# Mutating a minibinder against D-aminoacyl-tRNA deacylase

The starting design is a 71-residue minibinder that lays its first strand along a strand of its target, D-aminoacyl-tRNA deacylase. All structures and outcomes here are computer predictions, with nothing measured at the bench.

Target: MKLIIQRVKSAKMSVNNNFKCEINRGIVAYLGITHEDDIKDINYCVDKLIHLRIFDDENGKLNLSVQDIKGELLIVSNFTIYGNTKKGRRPDYLNSAPAEKAKKIYDLFVEKLSETDVPFKTGEFQQYMEIESINDGPINLIIES

Starting design: GRRQFTVVSGLDAEEVRQVAEKMRERFRDVKGWTFEANEEFALLHINAPADYDPERDAPARRAIRDFAASQ

The two are predicted to dock like this:
């Protein structure tokens, strides 16, 4: 399982050009799902997402998590996160789980995240989406199980 | 930080690169906007001007969004 995460001051999502949701201060996370993903990968990535120390404390040090600041998460499913760009100009997506498995793992990820006290919003699985964000920093990280 | 619009589509990285090039050409006269292809993740980043205003910039924003969505 792979997450591309961005620290944001705010973010808004539209699906097929219609407003869906917004978050204030927090994290936008682009979720990629691979063939071997199971509950262990979900638990690892959810734990990392909510506990990573990427927010400033009172002394300006990165010591606080999204949970500590009472921030929000925006979860965006994206199969292209497992794009392999190492050969030629055309990436392959052989490591991306097929849609049926990806939907099952995505739903379990959302269920696991709902068991936390961190508020979150989601996109629409495999839809055209646009995320409007104000990047904070920037801070961009990869979480990979 | 700068306002960014990230497009999540069914396009591959080569297609996203081509769209970013087309957008740079199509909107070259619209000041302050930049268009970046993240080839590793097949994401299109549309960076607004540093002084972006939702009301003032609405016509440019609409044209850019409609062009990106049509690709």
């Amino acid at each position: 399982m792979k997450l591309i995460i961005q620290r944001v001051k705010s973010a808004k999502m539209s699906v097929n050009n219609n407003f869906k949701c917004e978050i204030n201060r927090g994290i936008v996370a682009y979720l990629g799902i691979t063939h071997e993903d199971d509950i262990k990968d979900i638990n690892y990535c959810v734990d990392k997402l909510i506990h990573l120390r990427i927010f400033d404390d009172e002394n300006g040090k990165l010591n606080l998590s999204v949970q500590d600041i009472k921030g929000e998460l925006l979860i965006v499913s994206n199969f292209t996160i497992y794009g392999n760009t190492k050969k030629g100009r055309r990436p392959d997506y052989l490591n991306s789980a097929p849609a049926e498995k990806a939907k099952k793992i995505y739903d379990l990820f959302v269920e696991k995240l709902s068991e936390t006290d961190v508020p979150f919003k989601t996109g629409e699985f495999q839809q055209y989406m646009e995320i409007e964000s104000i990047n904070d920093g920037p801070i961009n990280l990869i979480i990979e199980s | 930080g700068r306002r960014q619009f990230t497009v999540v589509s069914g396009l591959d990285a080569e297609e996203v690169r081509q769209v970013a090039e087309k957008m740079r050409e199509r909107f070259r006269d619209v000041k302050g906007w930049t268009f970046e292809a993240n080839e590793e993740f097949a994401l299109l980043h549309i960076n607004a001007p540093a002084d972006y205003d939702p009301e003032r910039d609405a016509p440019a924003r609409r044209a850019i969004r409609d062009f990106a969505a049509s690709q």

Binder Q4, T6 and V8 pair through backbone hydrogen bonds with target S133, I131 and M129. Binder F41 nestles among target I4, I81 and I142, while the start of the binder's first helix meets target R90, P91 and Y93. Every mutation is in the binder, and each mutant is compared with the incumbent, the best design so far.

## A42V

What does valine do in the third strand? The mutant underperforms in silico. Binder A42 rests against target T80, whereas the valine mutant cannot be placed reliably. A branched side chain may need more room than this spot offers.

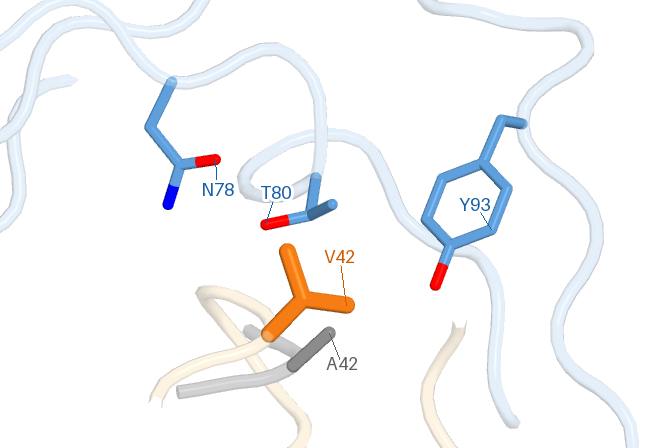
A42V laid onto the earlier pose near target N78, T80 and Y93, with the old side chain gray, the new one orange and target residues blue. Here and below, any dashes link polar atoms that lie close in one sampled model; the text counts only contacts that most of the models share.

## R61Q

How does glutamine fare in the second helix? It is predicted to weaken binding. Binder R61 forms a salt bridge with target E130, which neutral glutamine cannot reproduce, and the pose becomes uncertain.

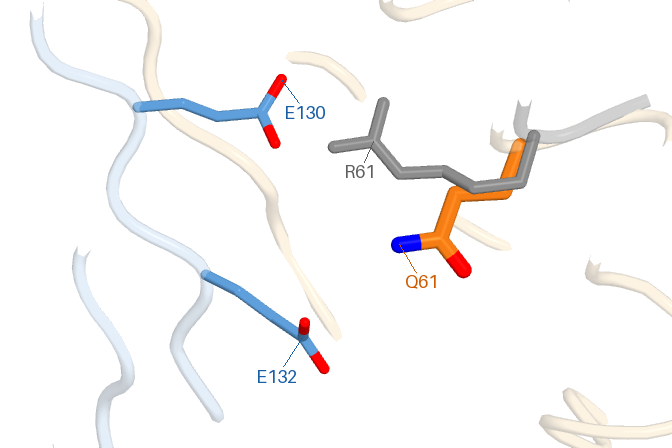
R61Q beside target E130 and E132.

## L11I

Does it matter where this loop side chain branches? Apparently so, as L11I is a poorer predicted binder. Binder L11 only grazes target T80, so its contacts hardly explain why the mutant has no dependable pose.

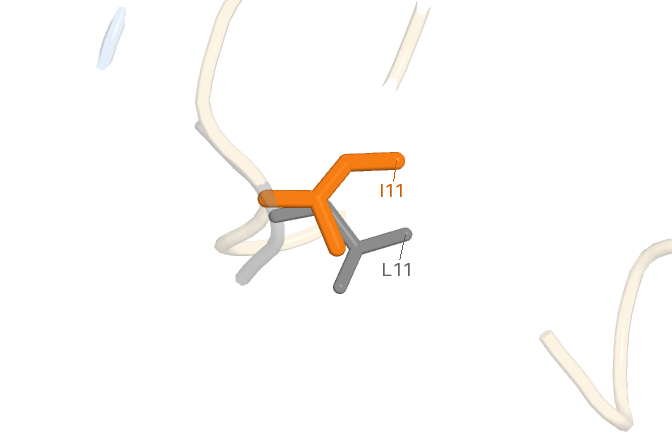
L11I, with no target residue close enough to draw.

## V8I

What comes of an extra carbon in the first strand? The modelled interface deteriorates. Binder V8 fits against target Y30, V76, N78 and M129. Isoleucine leaves the docking in doubt, perhaps because it overfills that space.

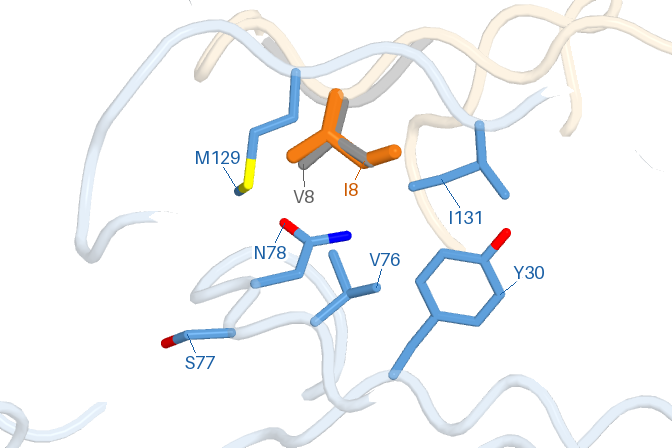
V8I among target Y30, V76, S77, N78, M129 and I131.

## Q4K

And a positive charge earlier in that strand? Q4K underperforms in silico, with no trustworthy pose. Binder Q4 pairs with target S133 through its backbone, which lysine could also do, so that contact does not explain the result.

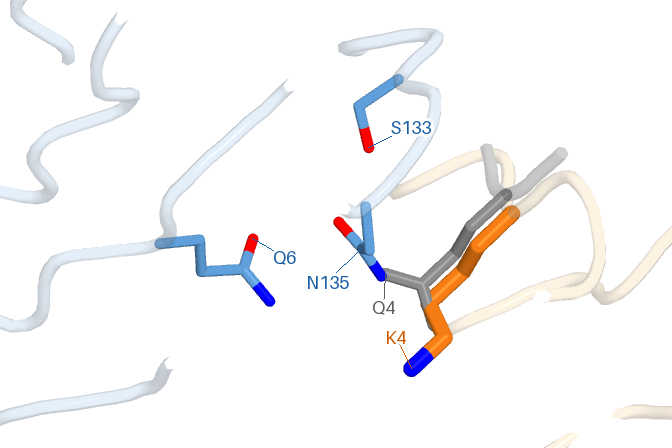
Q4K laid onto the earlier pose near target Q6, S133 and N135.

## E40D

What if an acidic loop residue is shortened? Predicted binding weakens. Binder E40 merely brushes target T80, G83 and T85, and the aspartate mutant's position is unresolved. Reach may matter, since the charge is unchanged.

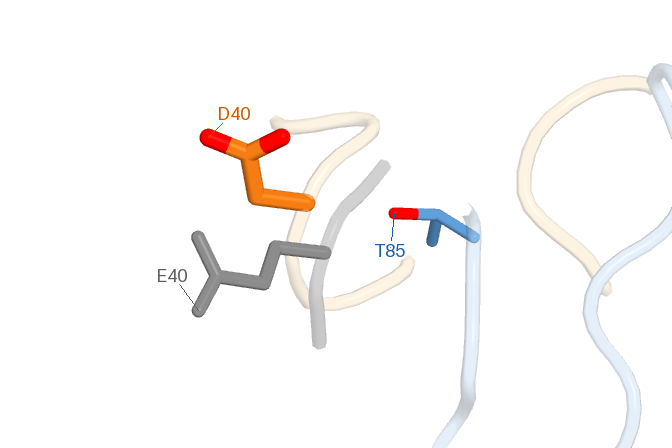
E40D near target T85.

## R3M

How does methionine compare with arginine in the first strand? It makes a poorer predicted binder. Binder R3 lies against target E132 and I134 and forms a salt bridge with E132. Methionine offers length without charge, which may be why no convincing pose emerges.

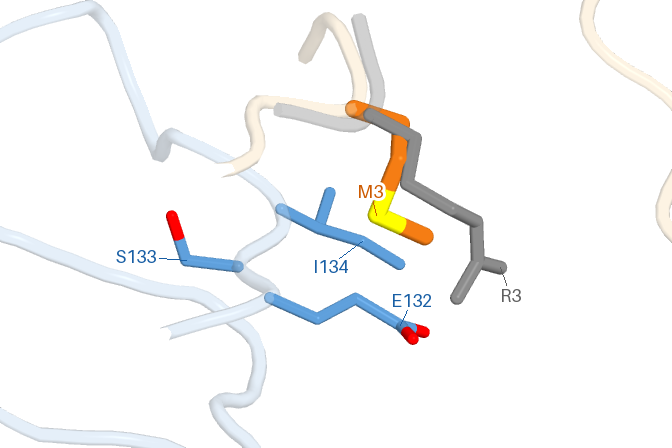
R3M beside target E132, S133 and I134.

## R61L

What about a hydrophobic residue in the second helix? The modelled interface deteriorates, and placement is again uncertain. Like glutamine, leucine cannot form the salt bridge to target E130, so both results suggest that the positive charge matters.

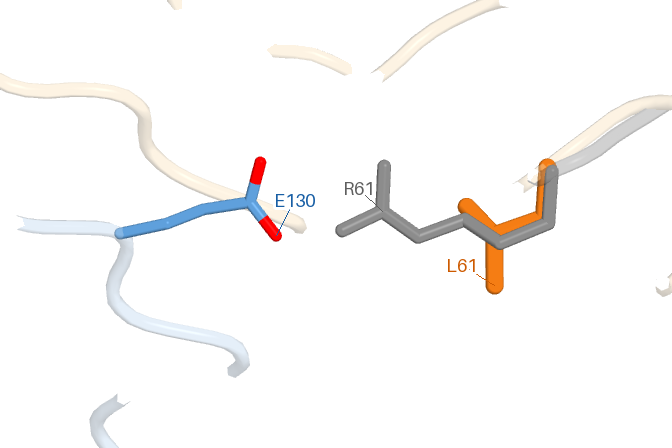
R61L laid onto the earlier pose near target E130.

## K22R

What happens when one base replaces another in the first helix? K22R outperforms the incumbent in silico by a wide margin and takes its place.

Neither side chain holds a lasting contact with the target, but the interface shifts elsewhere. Binder Q4 gains a hydrogen bond to target N135, and binder F41 gains contact with target K2 and a backbone hydrogen bond to target N78. Binder A13 lets go of target P91 and Y93, and binder E14 loses its salt bridge to target R90. The benefit seems indirect, possibly arising from how the binder's fold settles.

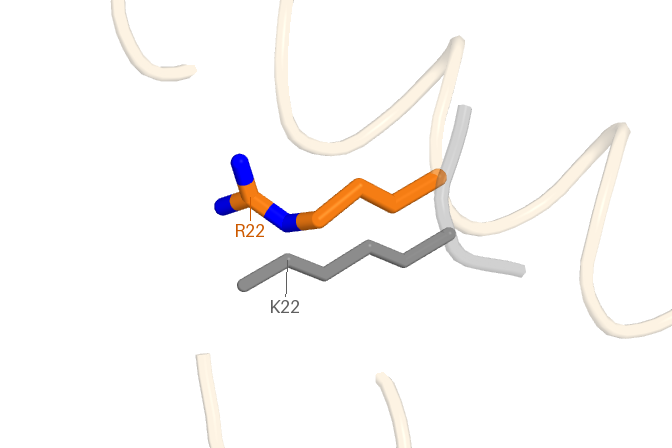
K22R, with no target residue within drawing range.

## T6N

How does an amide do in the middle of the first strand? It is predicted to strengthen binding, and the incumbent now carries K22R and T6N.

Binder T6 touches target Y30 and pairs with the backbone of target I131. Asparagine keeps both interactions and adds hydrogen bonds to target Q6 and Y30. Its amide can both donate and accept, and probably reaches polar partners that the shorter threonine misses.

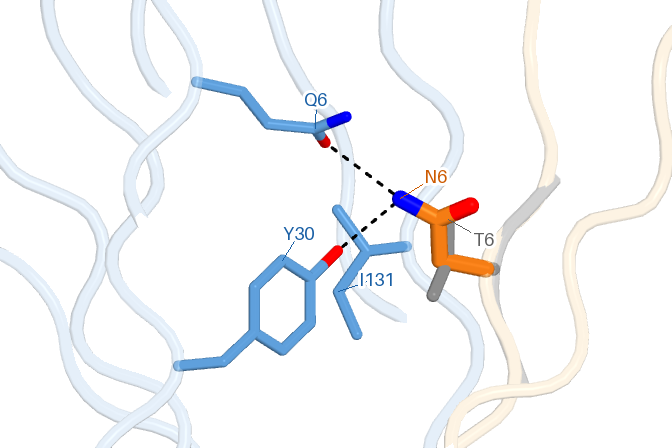
T6N with target Q6, Y30 and I131.

## A42L

What does leucine do in the third strand? The mutant is a far poorer predicted binder. Leucine still touches target T80, as alanine does, but binder L11 loses the backbone hydrogen bond it now makes to that residue. Together with A42V, this suggests that extra bulk crowds the site.

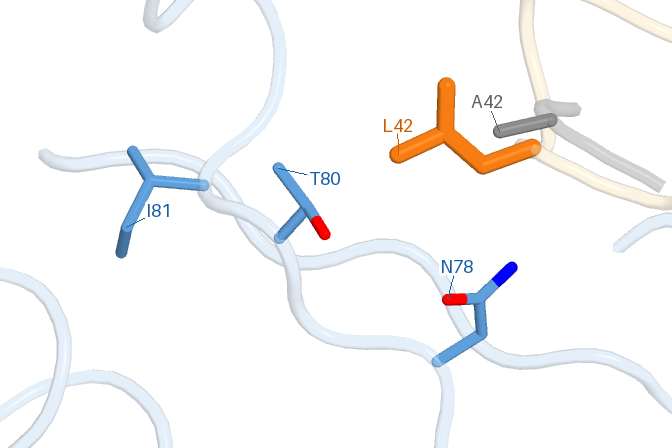
A42L near target N78, T80 and I81.

## N6V

What if the new asparagine becomes valine? The modelled interface deteriorates sharply. Valine keeps no stable target contact, losing the hydrogen bonds to target Q6 and Y30 and even the backbone pairing with target I131. This position appears to need a polar side chain.

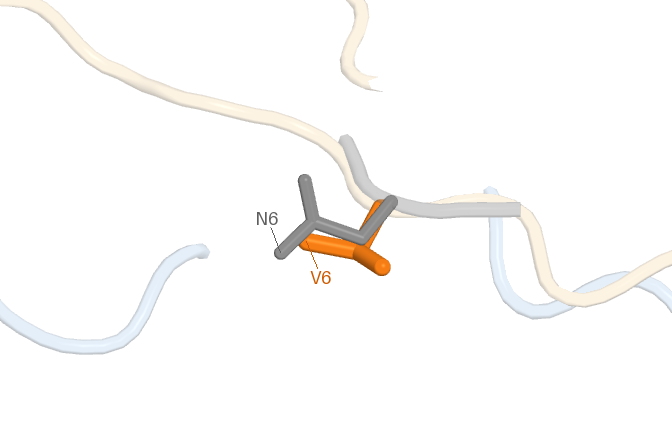
N6V with the old binder laid onto the new pose, and no target residue close enough to draw.

## L43I

How does leucine's isomer fare in the third strand? L43I underperforms badly in silico. Binder L43 leans on target Y30, while the mutant has no reliable pose. Branching nearer the backbone may spoil the fit against the ring.

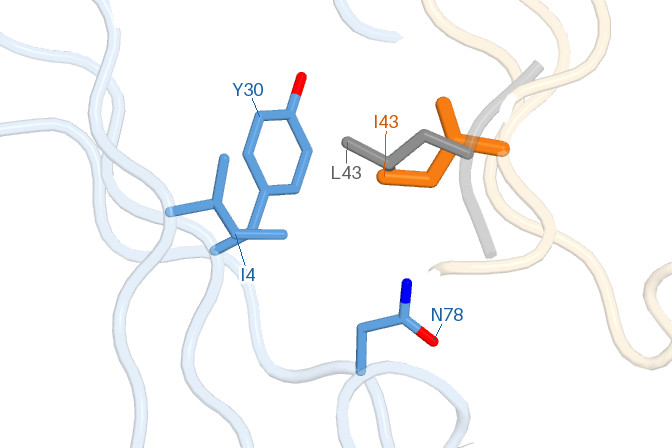
L43I near target I4, Y30 and N78.

## V7E

What does an acid do in the first strand? It is predicted to weaken binding greatly. Glutamate keeps valine's contact with target Y128 and adds a hydrogen bond to it, but also brings negative charge near target E130. Binder A69 loses its contact and backbone hydrogen bond with target Y128, while binder F41 picks up target G32. Repulsion and the displacement of A69 plausibly outweigh the gains.

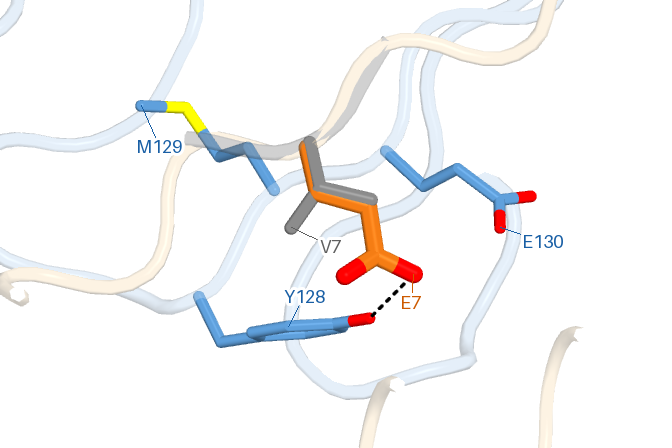
V7E beside target Y128, M129 and E130.

## F5L

And leucine in place of a ring in that strand? Predicted binding falls steeply, and the pose is uncertain. Binder F5 lies across target E130 and E132, and its broad face probably covers their aliphatic portions better than leucine can.

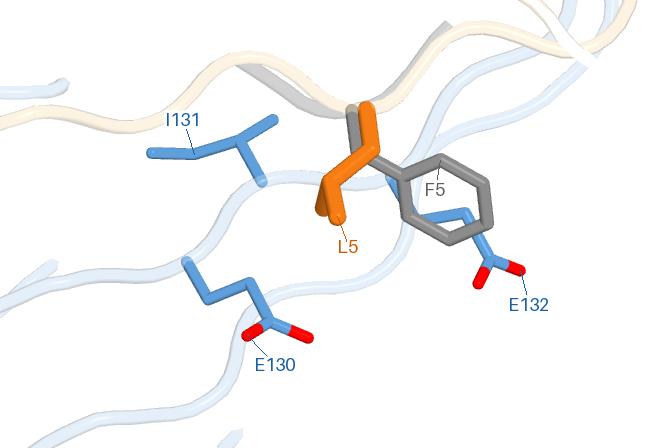
F5L beside target E130, I131 and E132.

## S9A

What follows from removing a hydroxyl just past the first strand? S9A is a much poorer predicted binder, with no settled placement. Binder S9 sits against target Y128 without hydrogen bonding to it, so the contacts leave the effect unexplained. The hydroxyl might help shape the binder's loop.

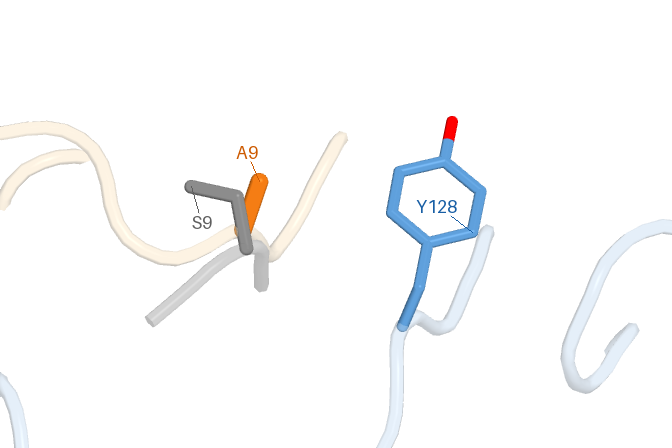
S9A near target Y128.

## A13G

What does glycine do at the start of the first helix? The modelled interface improves, and A13G joins K22R and T6N in the incumbent. Neither alanine nor glycine maintains a target contact here. Added backbone freedom may help the neighbouring loop, though the contacts offer no explanation.

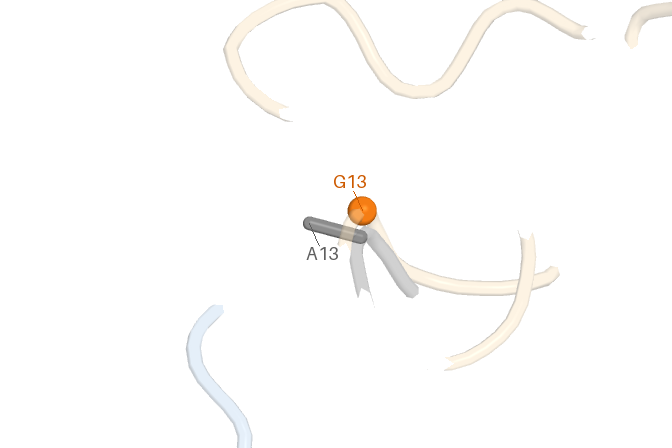
A13G, with no target residue near enough to show.

## A69V

How does valine fare in the second helix? The modelled interface deteriorates severely. Like alanine, valine touches target Y128, but the backbone hydrogen bond to it disappears, and a new contact between binder D12 and target Y93 does not compensate. The bulkier side chain may hold the helix too far away.

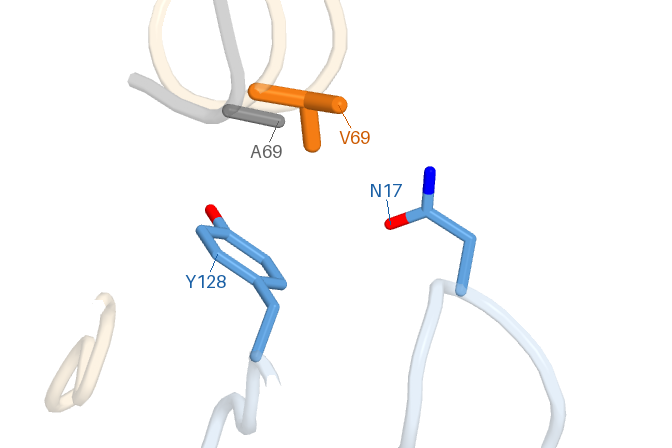
A69V near target N17 and Y128.

## The final design

The best design carries K22R, T6N and A13G. It far outperforms the starting design in silico, and its interface is predicted with confidence.

Final sequence: GRRQFNVVSGLDGEEVRQVAERMRERFRDVKGWTFEANEEFALLHINAPADYDPERDAPARRAIRDFAASQ

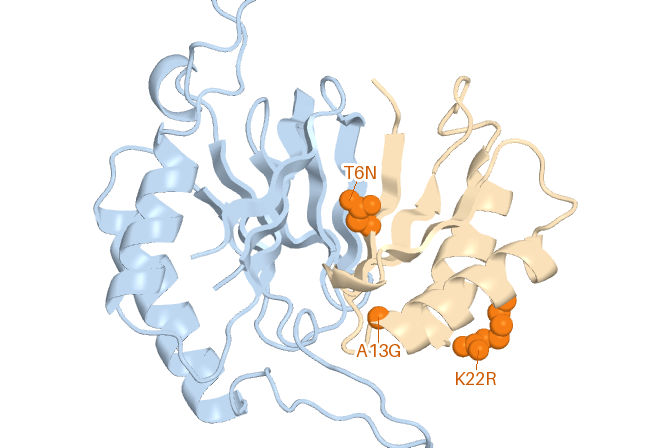
The final complex, with the target pale blue, the binder pale orange and the side chains that differ from the start as orange spheres.

## What this target wants from a binder

The predictions favor a paired strand, with binder positions 2, 4, 6 and 8 bonded to the backbone of target N135, S133, I131 and M129. Amides suit binder positions 4 and 6, reaching target Q6, N135 and Y30. Binder R3 and R61 complement acidic target E132 and E130, with binder F5 covering both.

Around target Y30, the preferred hydrophobic shapes are binder V8 and L43, while binder V7, S9 and A69 surround target Y128. Binder F41, never mutated here, fills the patch at target I4, I81 and I142, and binder E40 ends up in a salt bridge with target K2. Binder A42 and the backbone of L11 meet target T80. Binder R22 and G13 are favored without steady contacts of their own.

The predictions disfavor extra bulk at binder positions 8, 42 and 69, loss of charge at 3 or 61, valine at 6 and an acid at 7. Even conservative swaps such as L43I, F5L and S9A carry a large predicted cost.